Mutations in a minibinder against a PaaI family thioesterase

Target, a PaaI family thioesterase from Hyphomicrobiales: MKIADIFGADIPFVGFCGIEPIESGGGRSRLEVDVMRHHGNQMGVAHGGLLMTLLDVCMGSAARSAVGSNVLTVDMQTAFIAPASGRLVGQGRVVRAGKSLVFVEADITNAQGDLVCRGTAVFKTAKPVPK

Starting binder, 94 residues: SDEDDEEDRRIMQERMNHLDGAMERAERIPTDEIKEAAAAFVLEVLSDLREDVEEDEDLNPETREAGRAWVRANKEKWRAIYAEARERARRERQ

The site is a set of target strands bearing V74, D75, Q77, V95, R96, L101, F103 and T120 to K124, with a loop from G98 to S100. The binder meets it with helices 1 and 2. All structures and binding effects here are computed, and none is measured. The starting binder is the first lead.

1. Given I11P, the mutant is expected to fall far short of the starting binder in binding the target. Binder I11, in helix 1, rests against target R96; with proline, the binder cannot be placed reliably. Proline lacks the amide hydrogen that a helix needs, so it probably distorts this contact helix. The mutation is dropped.

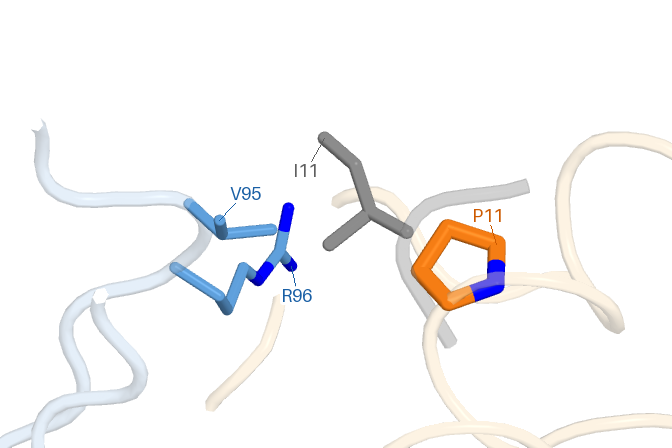
I11P near target V95 and R96, with the old side chain in gray, the new one in orange and target residues in blue. These views use one predicted model apiece and draw its polar contacts as dashes; the discussion ignores those that don't recur across predictions.

2. The complex bearing H18F and D58R is likely much looser than with the current lead. Binder H18, in helix 1, hydrogen-bonds to target D75, Q77 and T120 and lies against A121 and V122, while loop residue D58 only grazes target R96. The mutant has no dependable bound structure. Phenylalanine cannot make histidine's side-chain hydrogen bonds, and arginine may repel R96, so either could be responsible. Neither is kept.

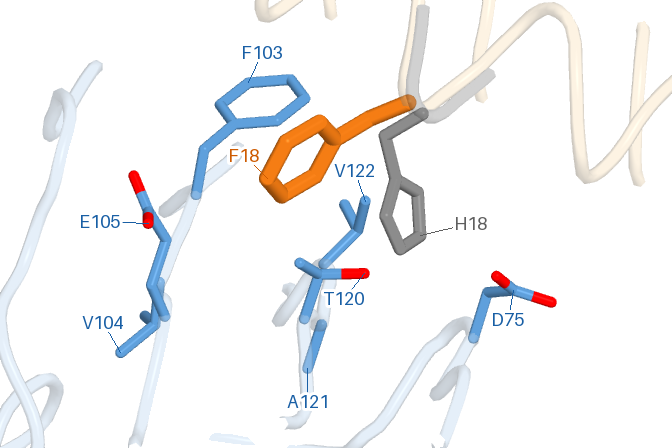
H18F with target D75, F103 to E105 and T120 to V122.

3. The predicted grip of the L49F mutant on the target tightens. Binder L49, in helix 2, hardly reaches target L101 and F103, whereas F49 settles against F103. The larger aromatic side chain probably closes a gap over this hydrophobic patch. This mutant becomes the current lead.

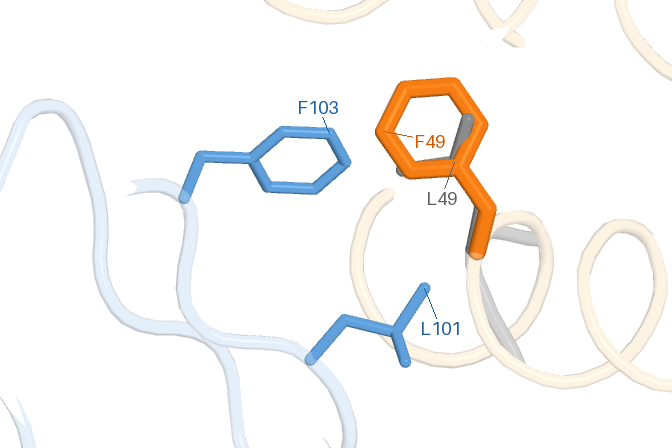
L49F beside target L101 and F103.

4. With F41Y and D52Q, the mutant is expected to bind far more weakly than the current lead. In helix 2, binder F41 touches target V74, and D52 hydrogen-bonds to the backbone of target K99, S100 and L101. No reliable placement emerges for the mutant. Glutamine is longer and uncharged and may fit that loop poorly, but the added hydroxyl at 41 could also matter. Both are dropped.

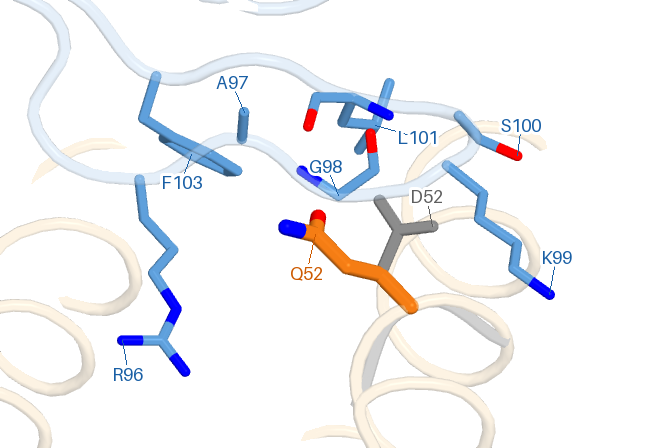
D52Q, laid onto the earlier design's pose, with target R96 to L101 and F103.

5. The complex carrying D8N, G21R and P30E is likely tighter than with the current lead. In helix 1, binder N8 hydrogen-bonds to target R96 and R21 to target Q77, where the old residues made only glancing contact. Loop position 30 stays off the target. Binder H18 also gains a hydrogen bond to Q77, and F49 reaches target L101. The new polar contacts plausibly help, though no single mutation can be credited. All three enter the lead.

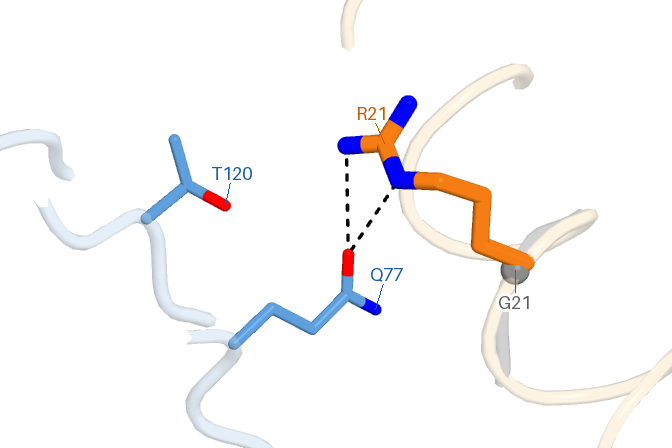
G21R beside target Q77 and T120.

6. With L19M, D48N and E55R, the modelled grip loosens sharply. In the lead, binder L19 in helix 1 contacts target F103, while D48 and E55 in helix 2 form salt bridges with target K124 and K99. The mutant's position on the target is uncertain. Removing one negative charge and reversing another beside these lysines may be costly, although L19M could contribute. The lead is unchanged.

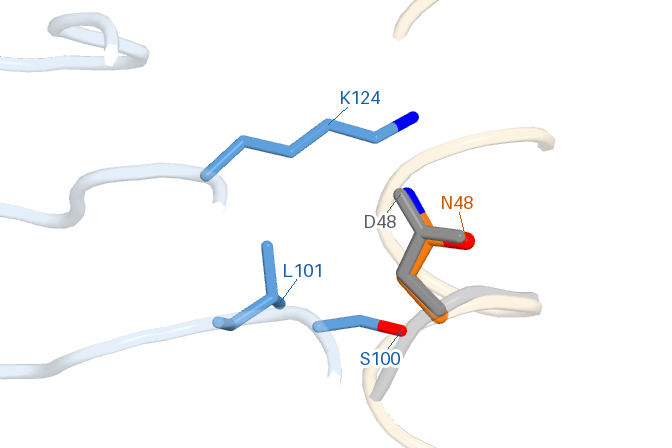
D48N, laid onto the earlier design's pose, with target S100, L101 and K124.

7. Given V45L and D52Y, the mutant is expected to fall well below the current lead in binding. In helix 2, binder L45 leans on target V74, which valine only brushed. Y52 lies against target F103 and gives up aspartate's hydrogen bonds to the K99 to L101 backbone. Elsewhere, binder R21 gains a salt bridge with target D75, but N8 loses its bond to target R96. The added bulk may shift the binder out of register. Neither mutation is kept.

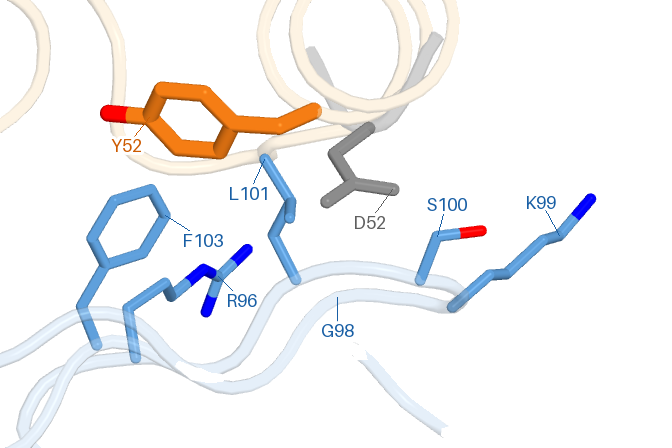
D52Y with target R96, G98 to L101 and F103.

8. The complex bearing D52S and E55D is likely about as tight as with the current lead. Binder S52 loses the loop hydrogen bonds and just skims target G98, while D55 preserves the salt bridge to target K99. Binder I11 and E14 gain contact with target F103 as L19 loses it. The D52 bonds thus seem dispensable here, which suggests that size may have mattered in mutants 4 and 7. The lead stays.

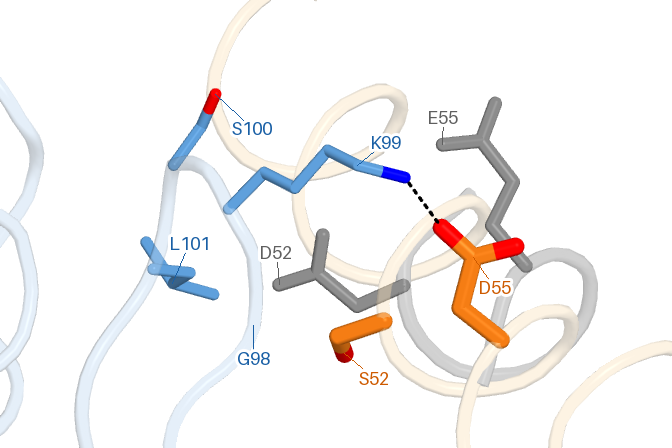
D52S and E55D with target G98 to L101.

9. The computed grip of the R15T, F41L mutant loosens greatly. Binder R15, in helix 1, lies across target R96 and F103, despite sharing a positive charge with R96. T15 avoids that repulsion but scarcely reaches target F103 and V122. Binder L41 loses the contact with target V74 and only grazes K124. Smaller side chains on both helices probably leave the interface underfilled. Both are discarded.

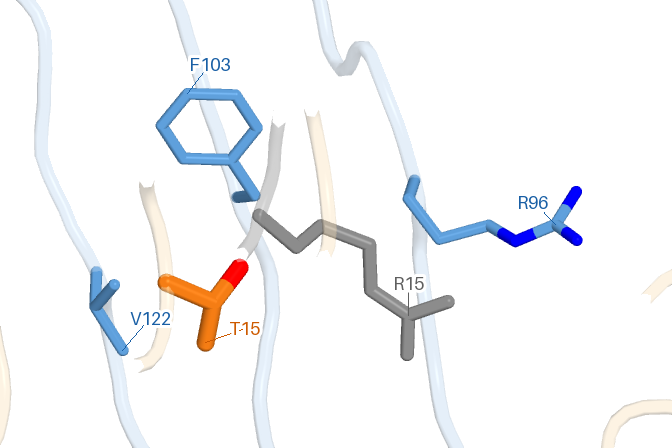
R15T with target R96, F103 and V122.

10. Given E76A, the mutant is expected to match the current lead in binding. Binder position 76 is in helix 3, and neither glutamate nor alanine makes lasting contact with the target, consistent with the lack of effect. The mutation is not carried forward.

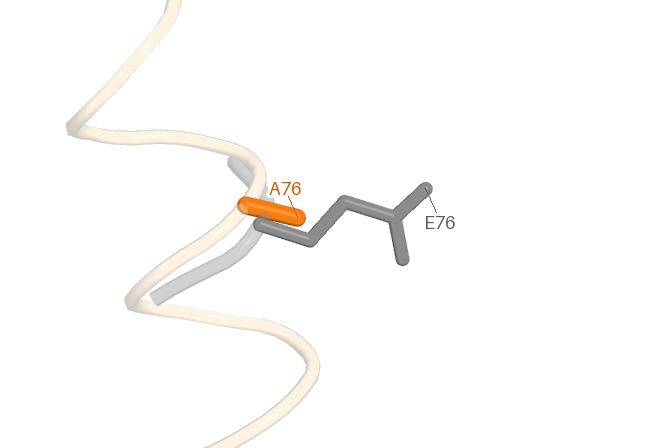
E76A, with no target residue close enough to be drawn.

11. The complex with H18E and D48T is likely far looser than with the current lead. The mutations replace the binder histidine bonded to target D75, Q77 and T120, and the aspartate paired with target K124. The mutant finds no trustworthy binding position. Glutamate could be repelled by D75, and the branched threonine is a poor helix former. H18 again looks important, but it has not been changed alone. Both are dropped.

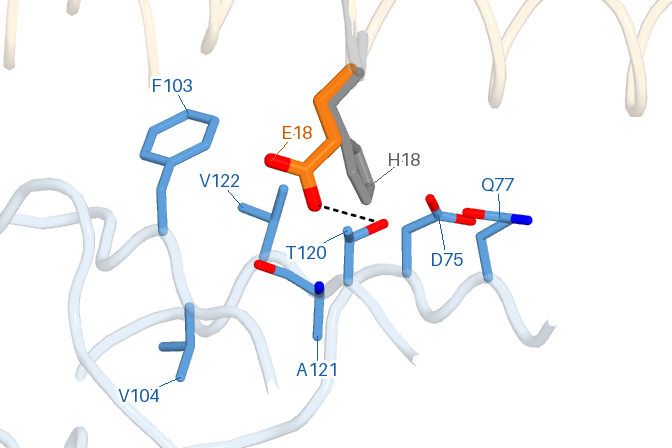
H18E with target D75, Q77, F103, V104 and T120 to V122.

12. With N8D, R15F and F49L, the predicted grip neither tightens nor loosens appreciably. Binder D8 forms a salt bridge with target R96 in place of asparagine's hydrogen bond. F15 removes the like-charge pairing and spreads over target R96, L101, V102, F103 and V122. L49 holds target L101 but lets go of F103. A gain at 15 may offset the reversal of mutant 3, though the effects cannot be separated. The lead is retained.

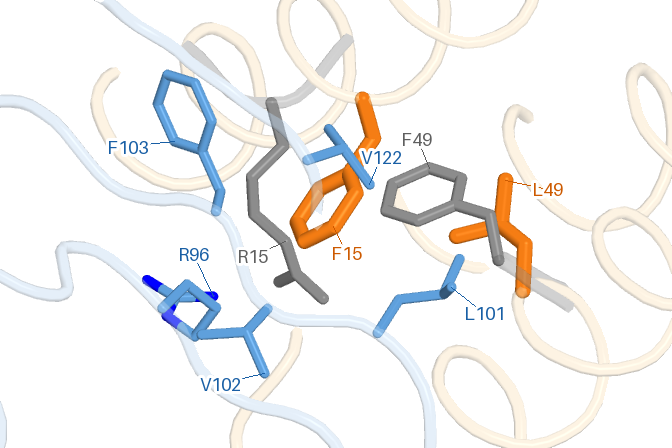
R15F and F49L with target R96, L101 to F103 and V122.

13. Given R25Y and F49L, the mutant is expected to trail the current lead by a wide margin. Binder L49 again loses target F103, this time without a phenylalanine at 15, and R15 slips off target R96. Position 25, in helix 1, has no persistent target contact in either the lead or the mutant. Losing the ring at 49 probably contributes, but the contacts do not explain the size of the drop. Neither is kept.

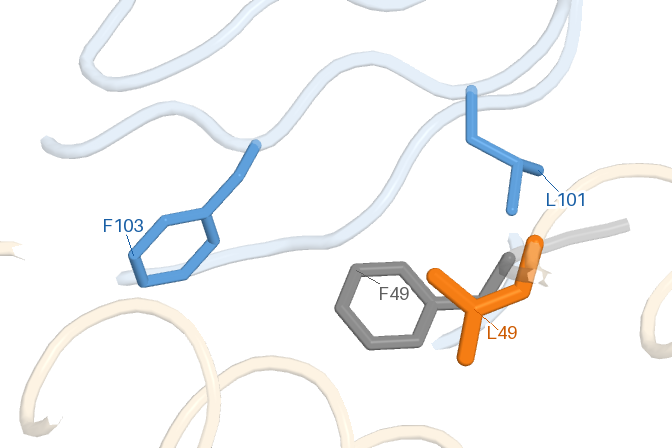
F49L beside target L101 and F103.

14. The complex bearing E14A is likely no tighter or looser than with the current lead. Binder E14, in helix 1, sits near the like-charged target E105, and alanine makes no regular contact. Any repulsion relieved is apparently too small to matter. E14 stays.

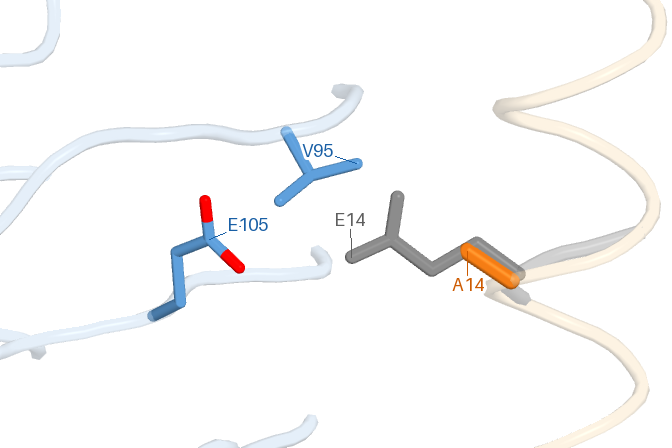
E14A near target V95 and E105.

15. The modelled grip of the R15M, R64K mutant tightens. Binder M15 keeps the contact with target F103 and takes a positive charge away from target R96. Binder E14 and H18 also come against F103, while L19 leaves it and H18 loses its hydrogen bonds to target Q77. Position 64, in helix 3, remains clear of the target. Methionine's long, neutral side chain is the likelier cause, although it is not tested alone. Both mutations enter the lead.

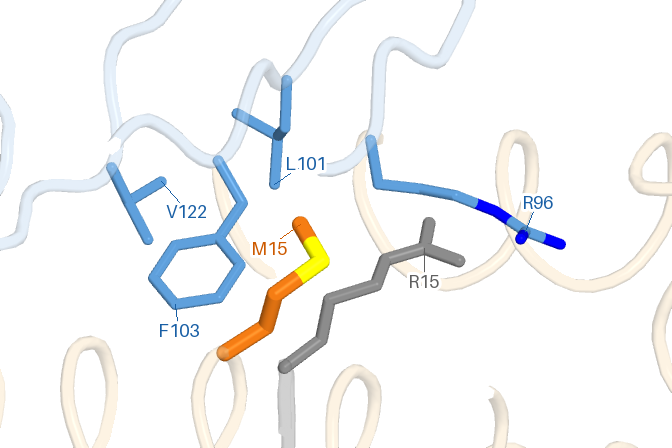
R15M with target R96, L101, F103 and V122.

16. Given F41W, E44Q and D48E, the mutant is expected to bind about as well as the current lead. In this lead, binder F41 contacts target L72 and K124; W41 lies on V74 and D75 instead. Binder Q44 loses glutamate's salt bridge with K124, while E48 keeps its own and still touches target S100 and L101. A large ring and one acidic partner for K124 seem sufficient here. The mutations are not adopted.

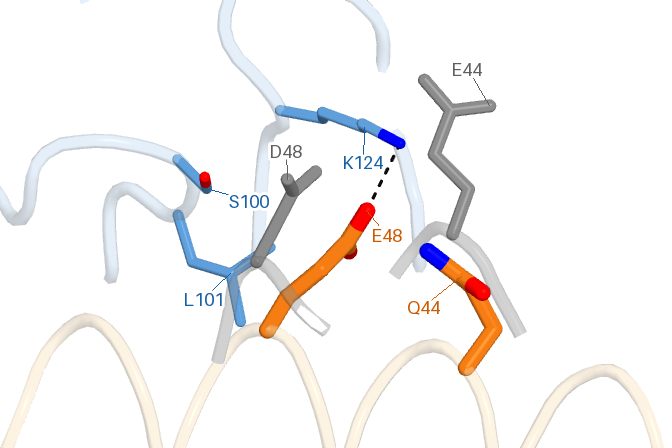
D48E and E44Q with target S100, L101 and K124.

17. The complex bearing D48F is likely much the same in strength as with the current lead. Binder F48 gives up the salt bridge to target K124 but lies against that lysine, S100 and L101. Hydrophobic contact may replace the charge pair, so the lost D48 bridge alone is unlikely to account for mutants 6 and 11. D48 stays.

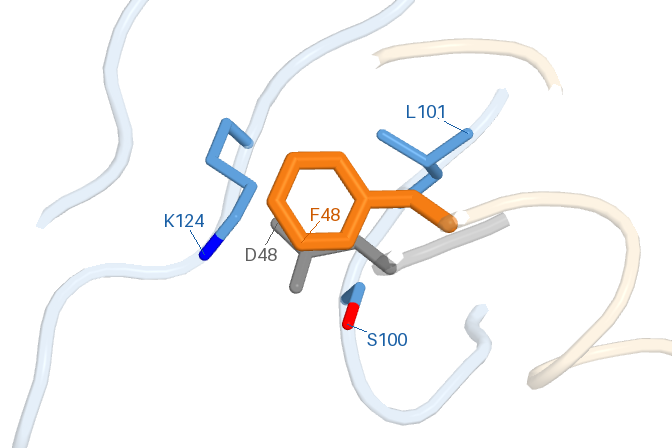
D48F with target S100, L101 and K124.

The best design overall is mutant 15, which carries D8N, R15M, G21R, P30E, L49F and R64K. It is predicted to bind far better than the starting binder, and its interface is modelled with confidence.

Final binder: SDEDDEENRRIMQEMMNHLDRAMERAERIETDEIKEAAAAFVLEVLSDFREDVEEDEDLNPETKEAGRAWVRANKEKWRAIYAEARERARRERQ

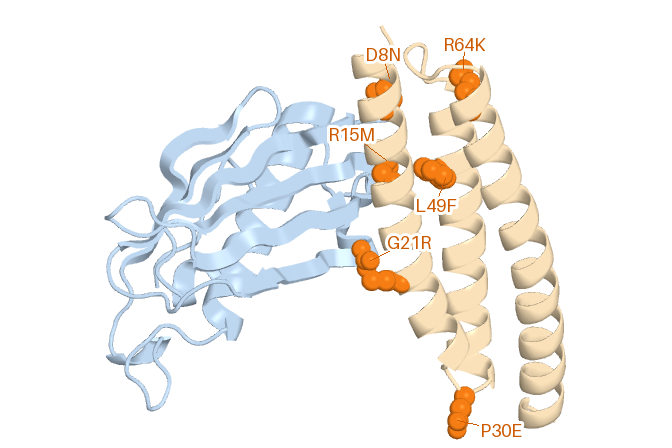
The final complex, with the target in pale blue, the binder in pale orange and side chains that differ from the start as orange spheres.

The predictions favor a binder that covers target L101 and F103 with sizeable hydrophobic side chains. Phenylalanine at binder position 49 has the clearest support, as the only improvement made by a lone mutation, although it ends up against L101 rather than F103. Position 15 appears to suit a large, neutral residue such as methionine or possibly phenylalanine, and position 41 a large ring such as phenylalanine or tryptophan.

Around that patch, the models favor complementary polar groups. Binder H18 hydrogen-bonds to target D75 and T120, R21 and R25 pair with D75, and N8 and D56 engage target R96. Binder E44 and D48 meet target K124, though either bridge can be given up in a suitable context. At the target's G98 to L101 stretch, position 52 accepts a small polar residue, aspartate or serine. Alanine at 14 or 76 makes little predicted difference.

The predictions argue against proline at 11 in helix 1. More tentatively, because these mutations came with others, they disfavor replacing H18, putting larger residues at 52, shrinking 15 and 41 together, and removing negative charge from several positions facing the target's lysines.